The target is a bacterial tetratricopeptide repeat protein.

Target sequence: MRNAADILERAEVLEEKGNYAEAERLYKKALALKSKDVASNSSELVPYIYNLAMAQYVVDHLDDALLSFNRLLSILSTDEEHISGEIKEIRGLIADIKKEMEEGNAADLPMAAGA

Starting binder sequence: MIDQEERAVLAPLLKLLVRLSTMLDRAEGGEAERIVEGYSETLERIRRAMREEPSIRPKLARLYERVEAARERARARVERERRARGR

Structure prediction before any mutation:
């Protein structure tokens, strides 16, 4: 029998072994299971969303990673514990991902390649 | 190009930066000094990675600067708390 926490742990093991594609799949499953038990803005979702977002970043699913990190910020911003350092670093990650996407888009722009 | 392998080196270090900064947000008493040590250990890991992974050295150097800045903020907090207690 697998519950959300067991699946999360298994995903972390896959990640440690470098299998980020399968880790992403399991993180999605773990988040989906946990989401059945808590409100959509519950702080209990934080470790699930955070790990998913990082795996999505590693496997180059950058649009998905941005969605996941922005959802994470939404949850953290309603936490009145004033987690400013964490929020600052996650905002930095979002900015870095956006910059990578802009640089990738510029590099992918078609040029009249010597034609 | 192997962008996934590059990100796989960066991701654990980014996770450490986020974790330490989260711990600092909630630190009480002498915990901030231990967190400064954690940042210092992370910086050493980044330096080692720069030697071992020359292909991503520029990205690792940028991450080094971010962790260094975070450590300086933690050190400033330690000084502020020490001054408040030593009044």
């Amino acid at each position: 029998m697998r519950n959300a926490a067991d699946i999360l742990e298994r995903a972390e093991v896959l990640e440690e072994k470098g299998n980020y594609a399968e880790a992403e799949r399991l993180y999605k499953k773990a988040l989906a299971l946990k989401s059945k038990d808590v409100a959509s803005n519950s702080s209990e979702l934080v470790p699930y969303i955070y790990n998913l977002a990082m795996a999505q970043y590693v496997v180059d699913h950058l649009d998905d990673a941005l969605l996941s990190f922005n959802r994470l910020l939404s949850i953290l911003s309603t936490d009145e514990e004033h987690i400013s350092g964490e929020i600052k670093e996650i905002r930095g990650l979002i900015a870095d991902i956006k910059k990578e996407m802009e640089e990738g888009n510029a590099a992918d722009l078609p040029m009249a390649a010597g034609a | 190009m192997i962008d996934q392998e590059e990100r796989a080196v960066l991701a654990p270090l980014l996770k450490l930066l986020v974790r330490l900064s989260t711990m600092l947000d909630r630190a009480e008493g002498g915990e901030a000094e231990r967190i400064v040590e954690g940042y210092s250990e992370t910086l050493e890991r980044i330096r080692r990675a720069m030697r071992e992974e020359p292909s991503i050295r520029p990205k690792l150097a940028r991450l080094y600067e971010r962790v260094e800045a975070a450590r300086e903020r933690a050190r400033a907090r330690v000084e502020r708390e020490r001054r408040a207690r030593g009044r």

All structures and outcomes below are model predictions, untested by experiment.

The first step changes the binder's K to F at position 15, L to R at 16 and D to E at 25. K15 pairs with target E15, hydrogen-bonds to N51 and lies against Y50 and M54. Binder D25 hydrogen-bonds to the backbone of target G85 and E86, while L16 has no steady partner. Under these substitutions, predicted binding is far worse. No reliable pose emerges, perhaps because two polar anchors are disturbed at once.

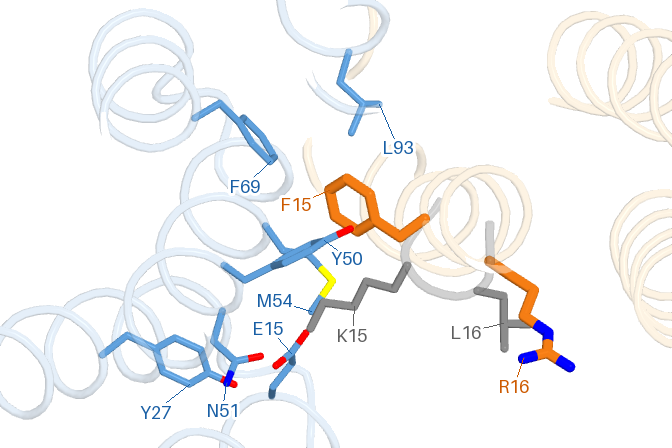
Substitutions at 15 and 16 near target E15, Y50, N51 and M54, with old side chains gray, new ones orange and target residues blue. Only one of the repeated predictions is pictured each time, with dashes for its possible hydrogen bonds; the description keeps to bonds found in a majority of the models.

The second step changes R to K at positions 66 and 73, in the binder's third helix. R66 forms salt bridges with target E89 and D96, and R73 sits near the like-charged target K88. The computed verdict is greatly reduced binding. K66 keeps only the D96 bridge, and K73 has no lasting contact. Lysine preserves the charge but may be unable to span two carboxylates as arginine's broader tip does.

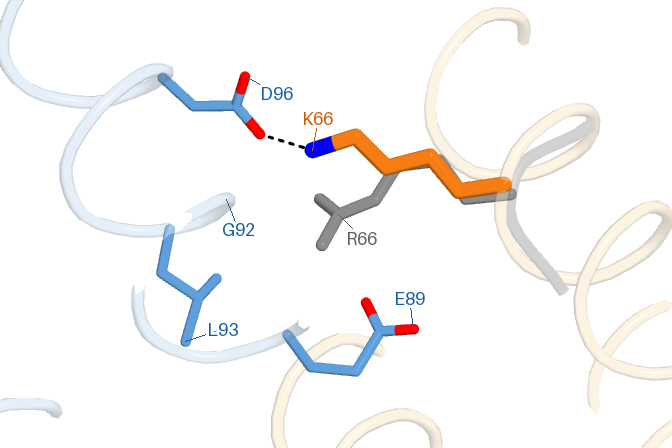
R to K at 66, near target E89 and D96.

Next come L to M at position 10, D to N at 25 and R to I at 66. Binder L10 only grazes target Y57, whereas D25 and R66 make the polar contacts just described. The variant shows much weaker predicted binding. Its placement is uncertain, but isoleucine cannot form either of arginine's salt bridges, a plausible cost.

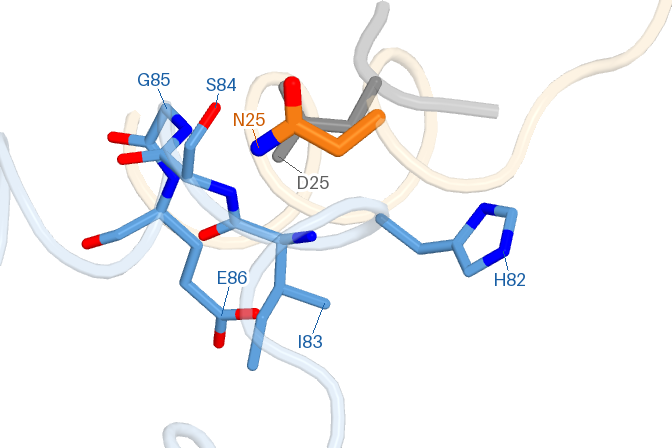
D to N at 25, near target S84, G85 and E86.

The fourth step changes L to N at position 17 and T to S at 22, both in the first helix. L17 rests against target E89, and T22 touches and hydrogen-bonds to target E86. The model judges the pair beneficial, and it becomes the baseline, the design that subsequent substitutions build on. N17 adds a hydrogen bond to E89, S22 stays against E86 without its hydrogen bond, and binder I2 now meets target E100. An amide probably suits the acidic neighbor better than leucine does, although neither substitution is tested alone.

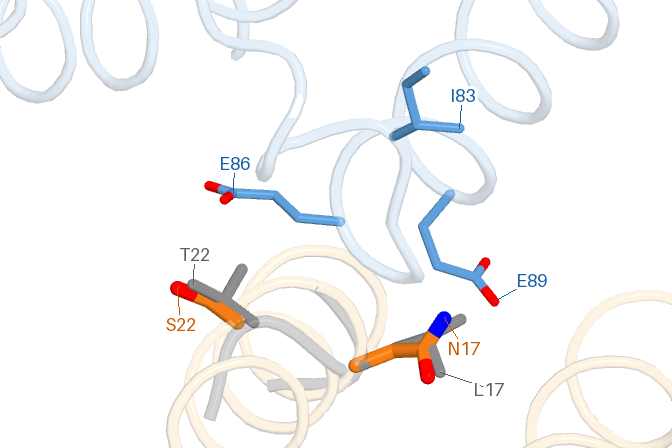
Substitutions at 17 and 22, near target E86 and E89.

The fifth step changes Q to N at position 4, S to E at 21 and R to L at 62. These binder residues contact target V59, G85 and D96, respectively. Versus the baseline, the variant is expected to bind far worse. The model cannot place it confidently. Leucine forfeits the salt bridge to D96, and glutamate may be too large and acidic for the space beside G85.

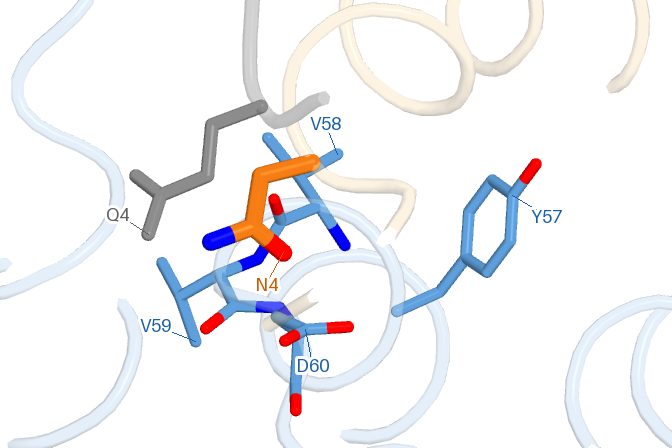
Q to N at 4, overlaid on the earlier pose near target V58 and V59.

The sixth step changes R to N at position 7 and K to E at 59. Binder R7 lies along target Y57 and V58 and pairs with D60 and E100, while binder K59 also touches E100. Under this pair, predicted binding falls sharply. No dependable pose remains, plausibly because an acidic patch loses two positive partners and faces a new negative charge.

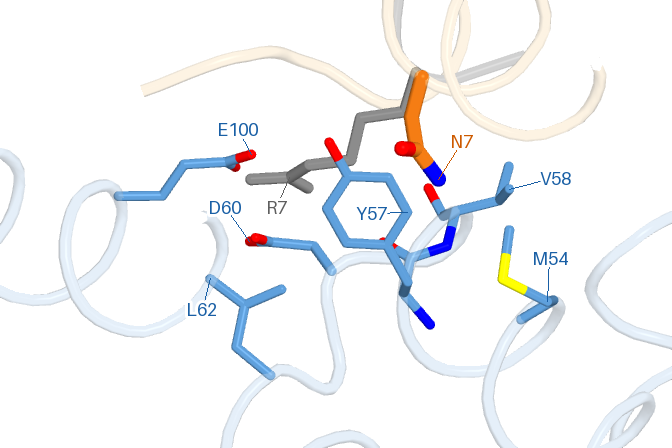
R to N at 7, overlaid on the earlier pose near target Y57, D60 and E100.

The seventh step changes I to M at position 2, Q to R at 4 and R to L at 66. I2 touches target E100, Q4 touches V59, and R66 bridges E89 and D96. The predicted verdict is much poorer binding. R4 retains V59, but M2 makes only glancing contacts and L66 no steady ones. The binder shifts, losing packing at positions 17, 21 and 25, which suggests that R66 helps hold it in register.

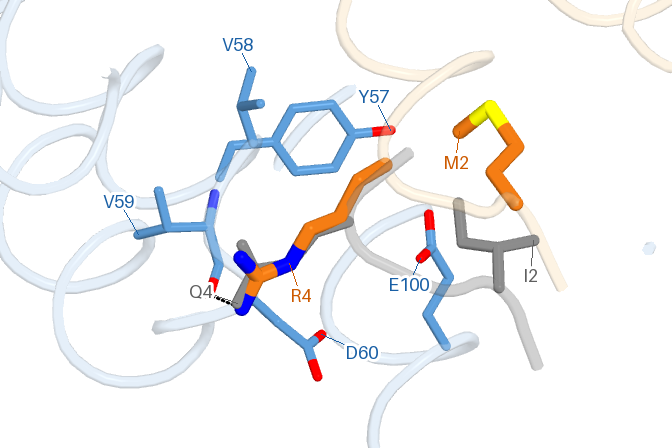
Substitutions at 2 and 4, near target V59 and E100.

The eighth step changes S to D at position 21, S to W at 22 and R to N at 66. The serines touch target G85 and E86, beyond R66's salt bridges. This variant shows greatly reduced binding in the model. In a shifted pose, N66 hydrogen-bonds to target G85 and E89, but binder N17 loses E89. W22 only brushes target P47, and D21 approaches target E86, where repulsion is likely.

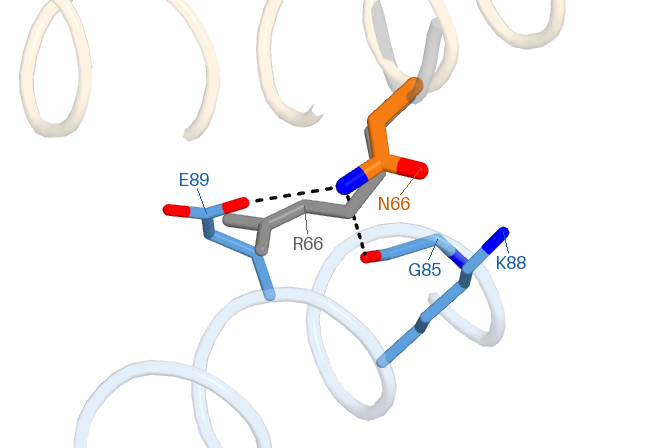
R to N at 66 near target G85 and E89, with the old binder overlaid on the new pose.

The ninth step changes V to W at position 18, where the first helix touches target Y50. The substitution is predicted to be beneficial and joins the baseline. W18 contacts target V46, Y50, E86, E89 and I90, and binder R26 gains a salt bridge to E86. The large ring appears to fill a partly hydrophobic hollow that valine leaves mostly empty.

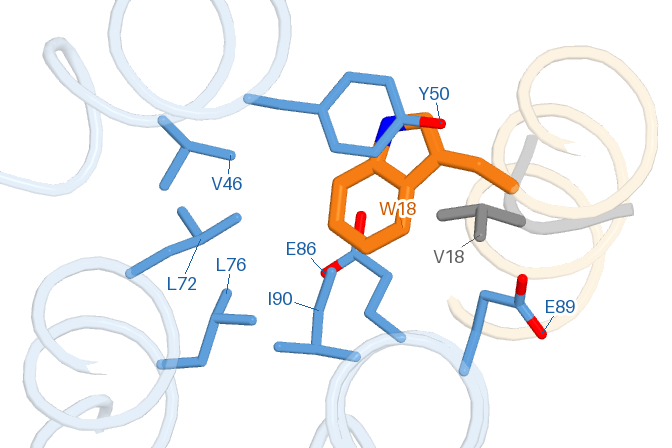
V to W at 18, among target V46, Y50, E86, E89 and I90.

The tenth step changes R to Q at position 7, K to E at 15 and R to F at 66. All three original residues form salt bridges with target carboxylates. Versus the baseline, modelled binding is far worse. No trustworthy pose is found, consistent with removing positive charge across the interface and setting a glutamate opposite target E15.

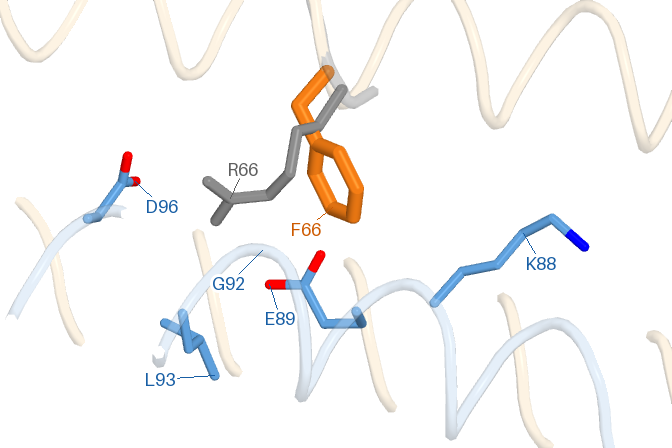
R to F at 66, overlaid on the earlier pose near target E89 and D96.

The eleventh step changes K to Y at position 15 and R to Q at 73. K15 engages target E15, Y50, N51 and M54, while R73 lies against target K88. Under these substitutions, predicted binding is essentially unaffected, and the baseline stands. Y15 keeps only Y50, Q73 skims K88, and binder W18 gains a hydrogen bond to target E86. That bond and reduced repulsion from K88 may offset the losses.

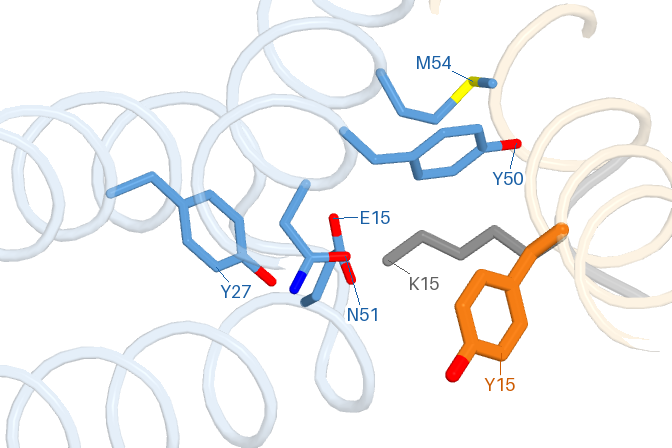
K to Y at 15, near target E15, Y50 and N51.

The twelfth step changes M to G at position 1, P to D at 58 and K to F at 59. Only K59, in the third helix, has steady contacts, touching target E100 and pairing with E103. The computed verdict is improved binding, and all three enter the baseline. F59 settles against target Y57 and D96, while G1 and D58 remain clear of the target. Aromatic packing may outweigh the lost salt bridge, though replacing proline could also affect the helix.

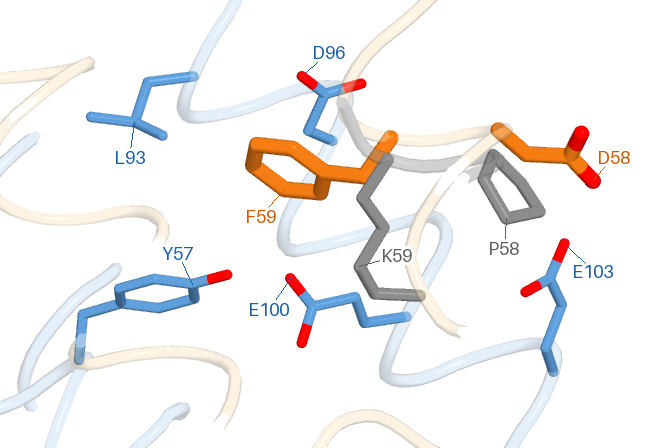
Substitutions at 58 and 59, near target Y57, D96, E100 and E103.

The thirteenth step changes I to L at position 2, which touches target E100, and V to A at 36, a second-helix position without steady target contact. The variant shows about the same predicted binding and is not retained. L2 keeps its contact and adds a backbone hydrogen bond to E100, apparently worth little at this loose end of the binder.

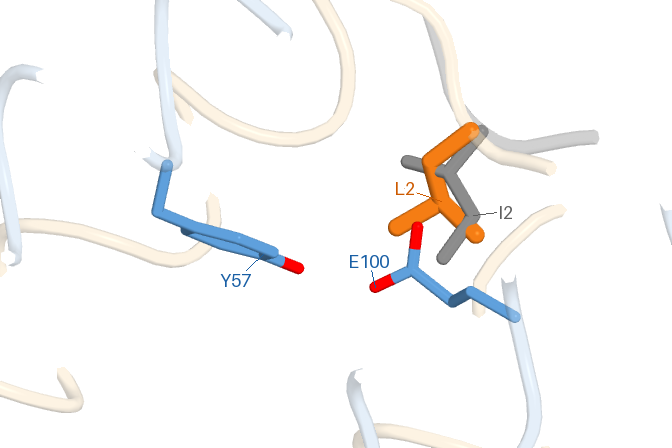
I to L at 2, near target Y57 and E100.

The fourteenth step changes L to K at position 63, a third-helix residue that grazes target E89. The model rates this strongly detrimental. K63 gains a salt bridge to target D96, while binder Q4, R7 and R62 each lose a packing contact. These changes do not fully explain the drop. Leucine may support the binder's own core, where a charge would be costly.

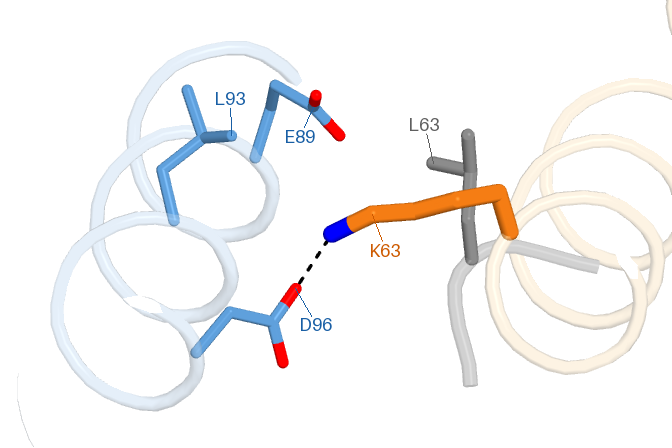
L to K at 63, near target E89, L93 and D96.

The fifteenth step changes R to D at position 7 and W to M at 18. R7 pairs with target D60 and E100, and W18 occupies the hollow by target Y50. Versus the baseline, the variant is predicted to bind much more weakly. Its pose is unresolved, and both charge reversal and the loss of the large ring could contribute.

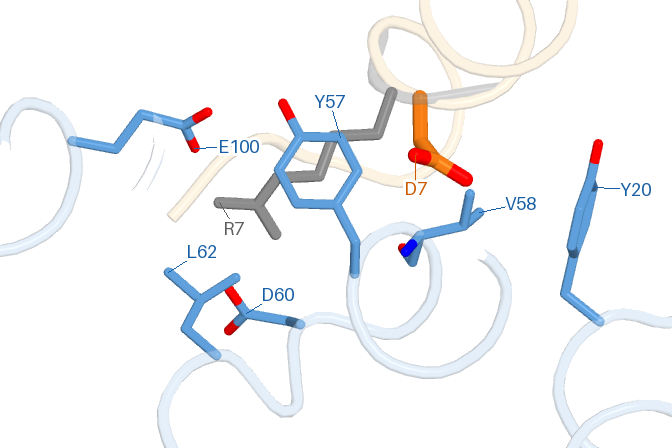
R to D at 7, overlaid on the earlier pose near target D60 and E100.

The sixteenth step changes I to L at position 2, L to A at 14 and R to A at 85. I2 touches target E100, L14 rests on target M54 and L93, and binder R85 has no steady partner. Under this combination, expected binding barely changes, so the baseline stays. L2 again hydrogen-bonds to E100, and A14 only brushes its neighbors, suggesting that leucine's bulk is dispensable in this context.

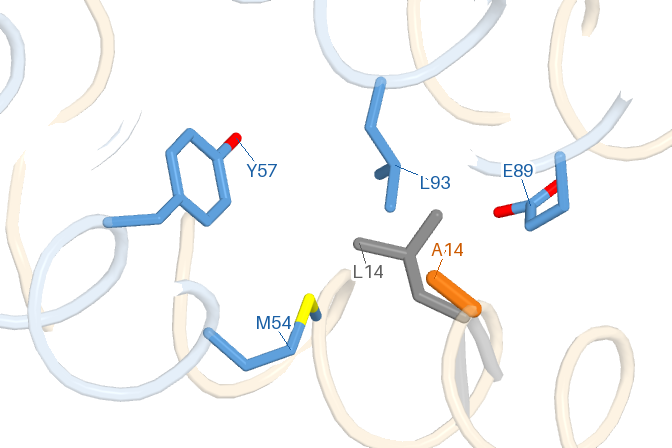
L to A at 14, near target M54 and L93.

The seventeenth step changes R to L at position 7, D to T at 25 and R to E at 73. R7 bridges target D60 and E100, D25 bonds to the target backbone at G85 and E86, and R73 adjoins K88. The predicted verdict is greatly reduced binding. L7 keeps Y57 and V58 but loses both bridges, and T25 loses the backbone bonds. A new salt bridge between E73 and K88 seemingly cannot compensate.

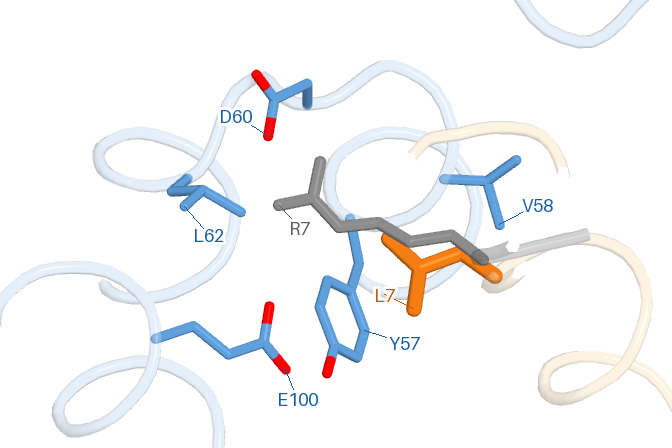
R to L at 7, near target Y57, V58, D60 and E100.

The best design is the baseline from step twelve, predicted to bind far better than the start. It carries G1, N17, W18, S22, D58 and F59.

Final sequence: GIDQEERAVLAPLLKLNWRLSSMLDRAEGGEAERIVEGYSETLERIRRAMREEPSIRDFLARLYERVEAARERARARVERERRARGR

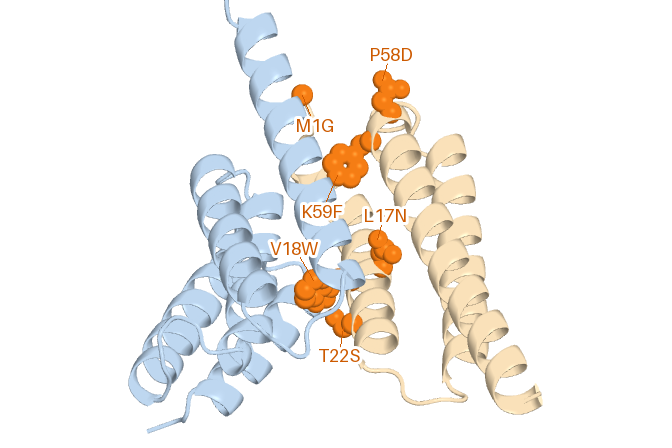
The final complex, with the target pale blue, the binder pale orange and changed side chains as orange spheres.

For this target, the predictions favor aromatic packing framed by positive charges. The clearest gain is tryptophan at binder position 18, against target V46, Y50, L76 and I90. Phenylalanine at 59 beside target Y57 and asparagine at 17 beside target E89 also appear favorable, though each arrives with other substitutions.

The models favor keeping binder R7 for target D60 and E100, R62 for D96, R66 for E89 and D96, and D25 for the backbone at G85 and E86. Every variant altering these fares far worse, although none isolates them. Binder positions 2, 14, 15 and 73 tolerate some change. The predictions argue against acidic side chains facing the target's carboxylates, bulk at binder positions 21 and 22, and lysine at 63, even though it adds a salt bridge.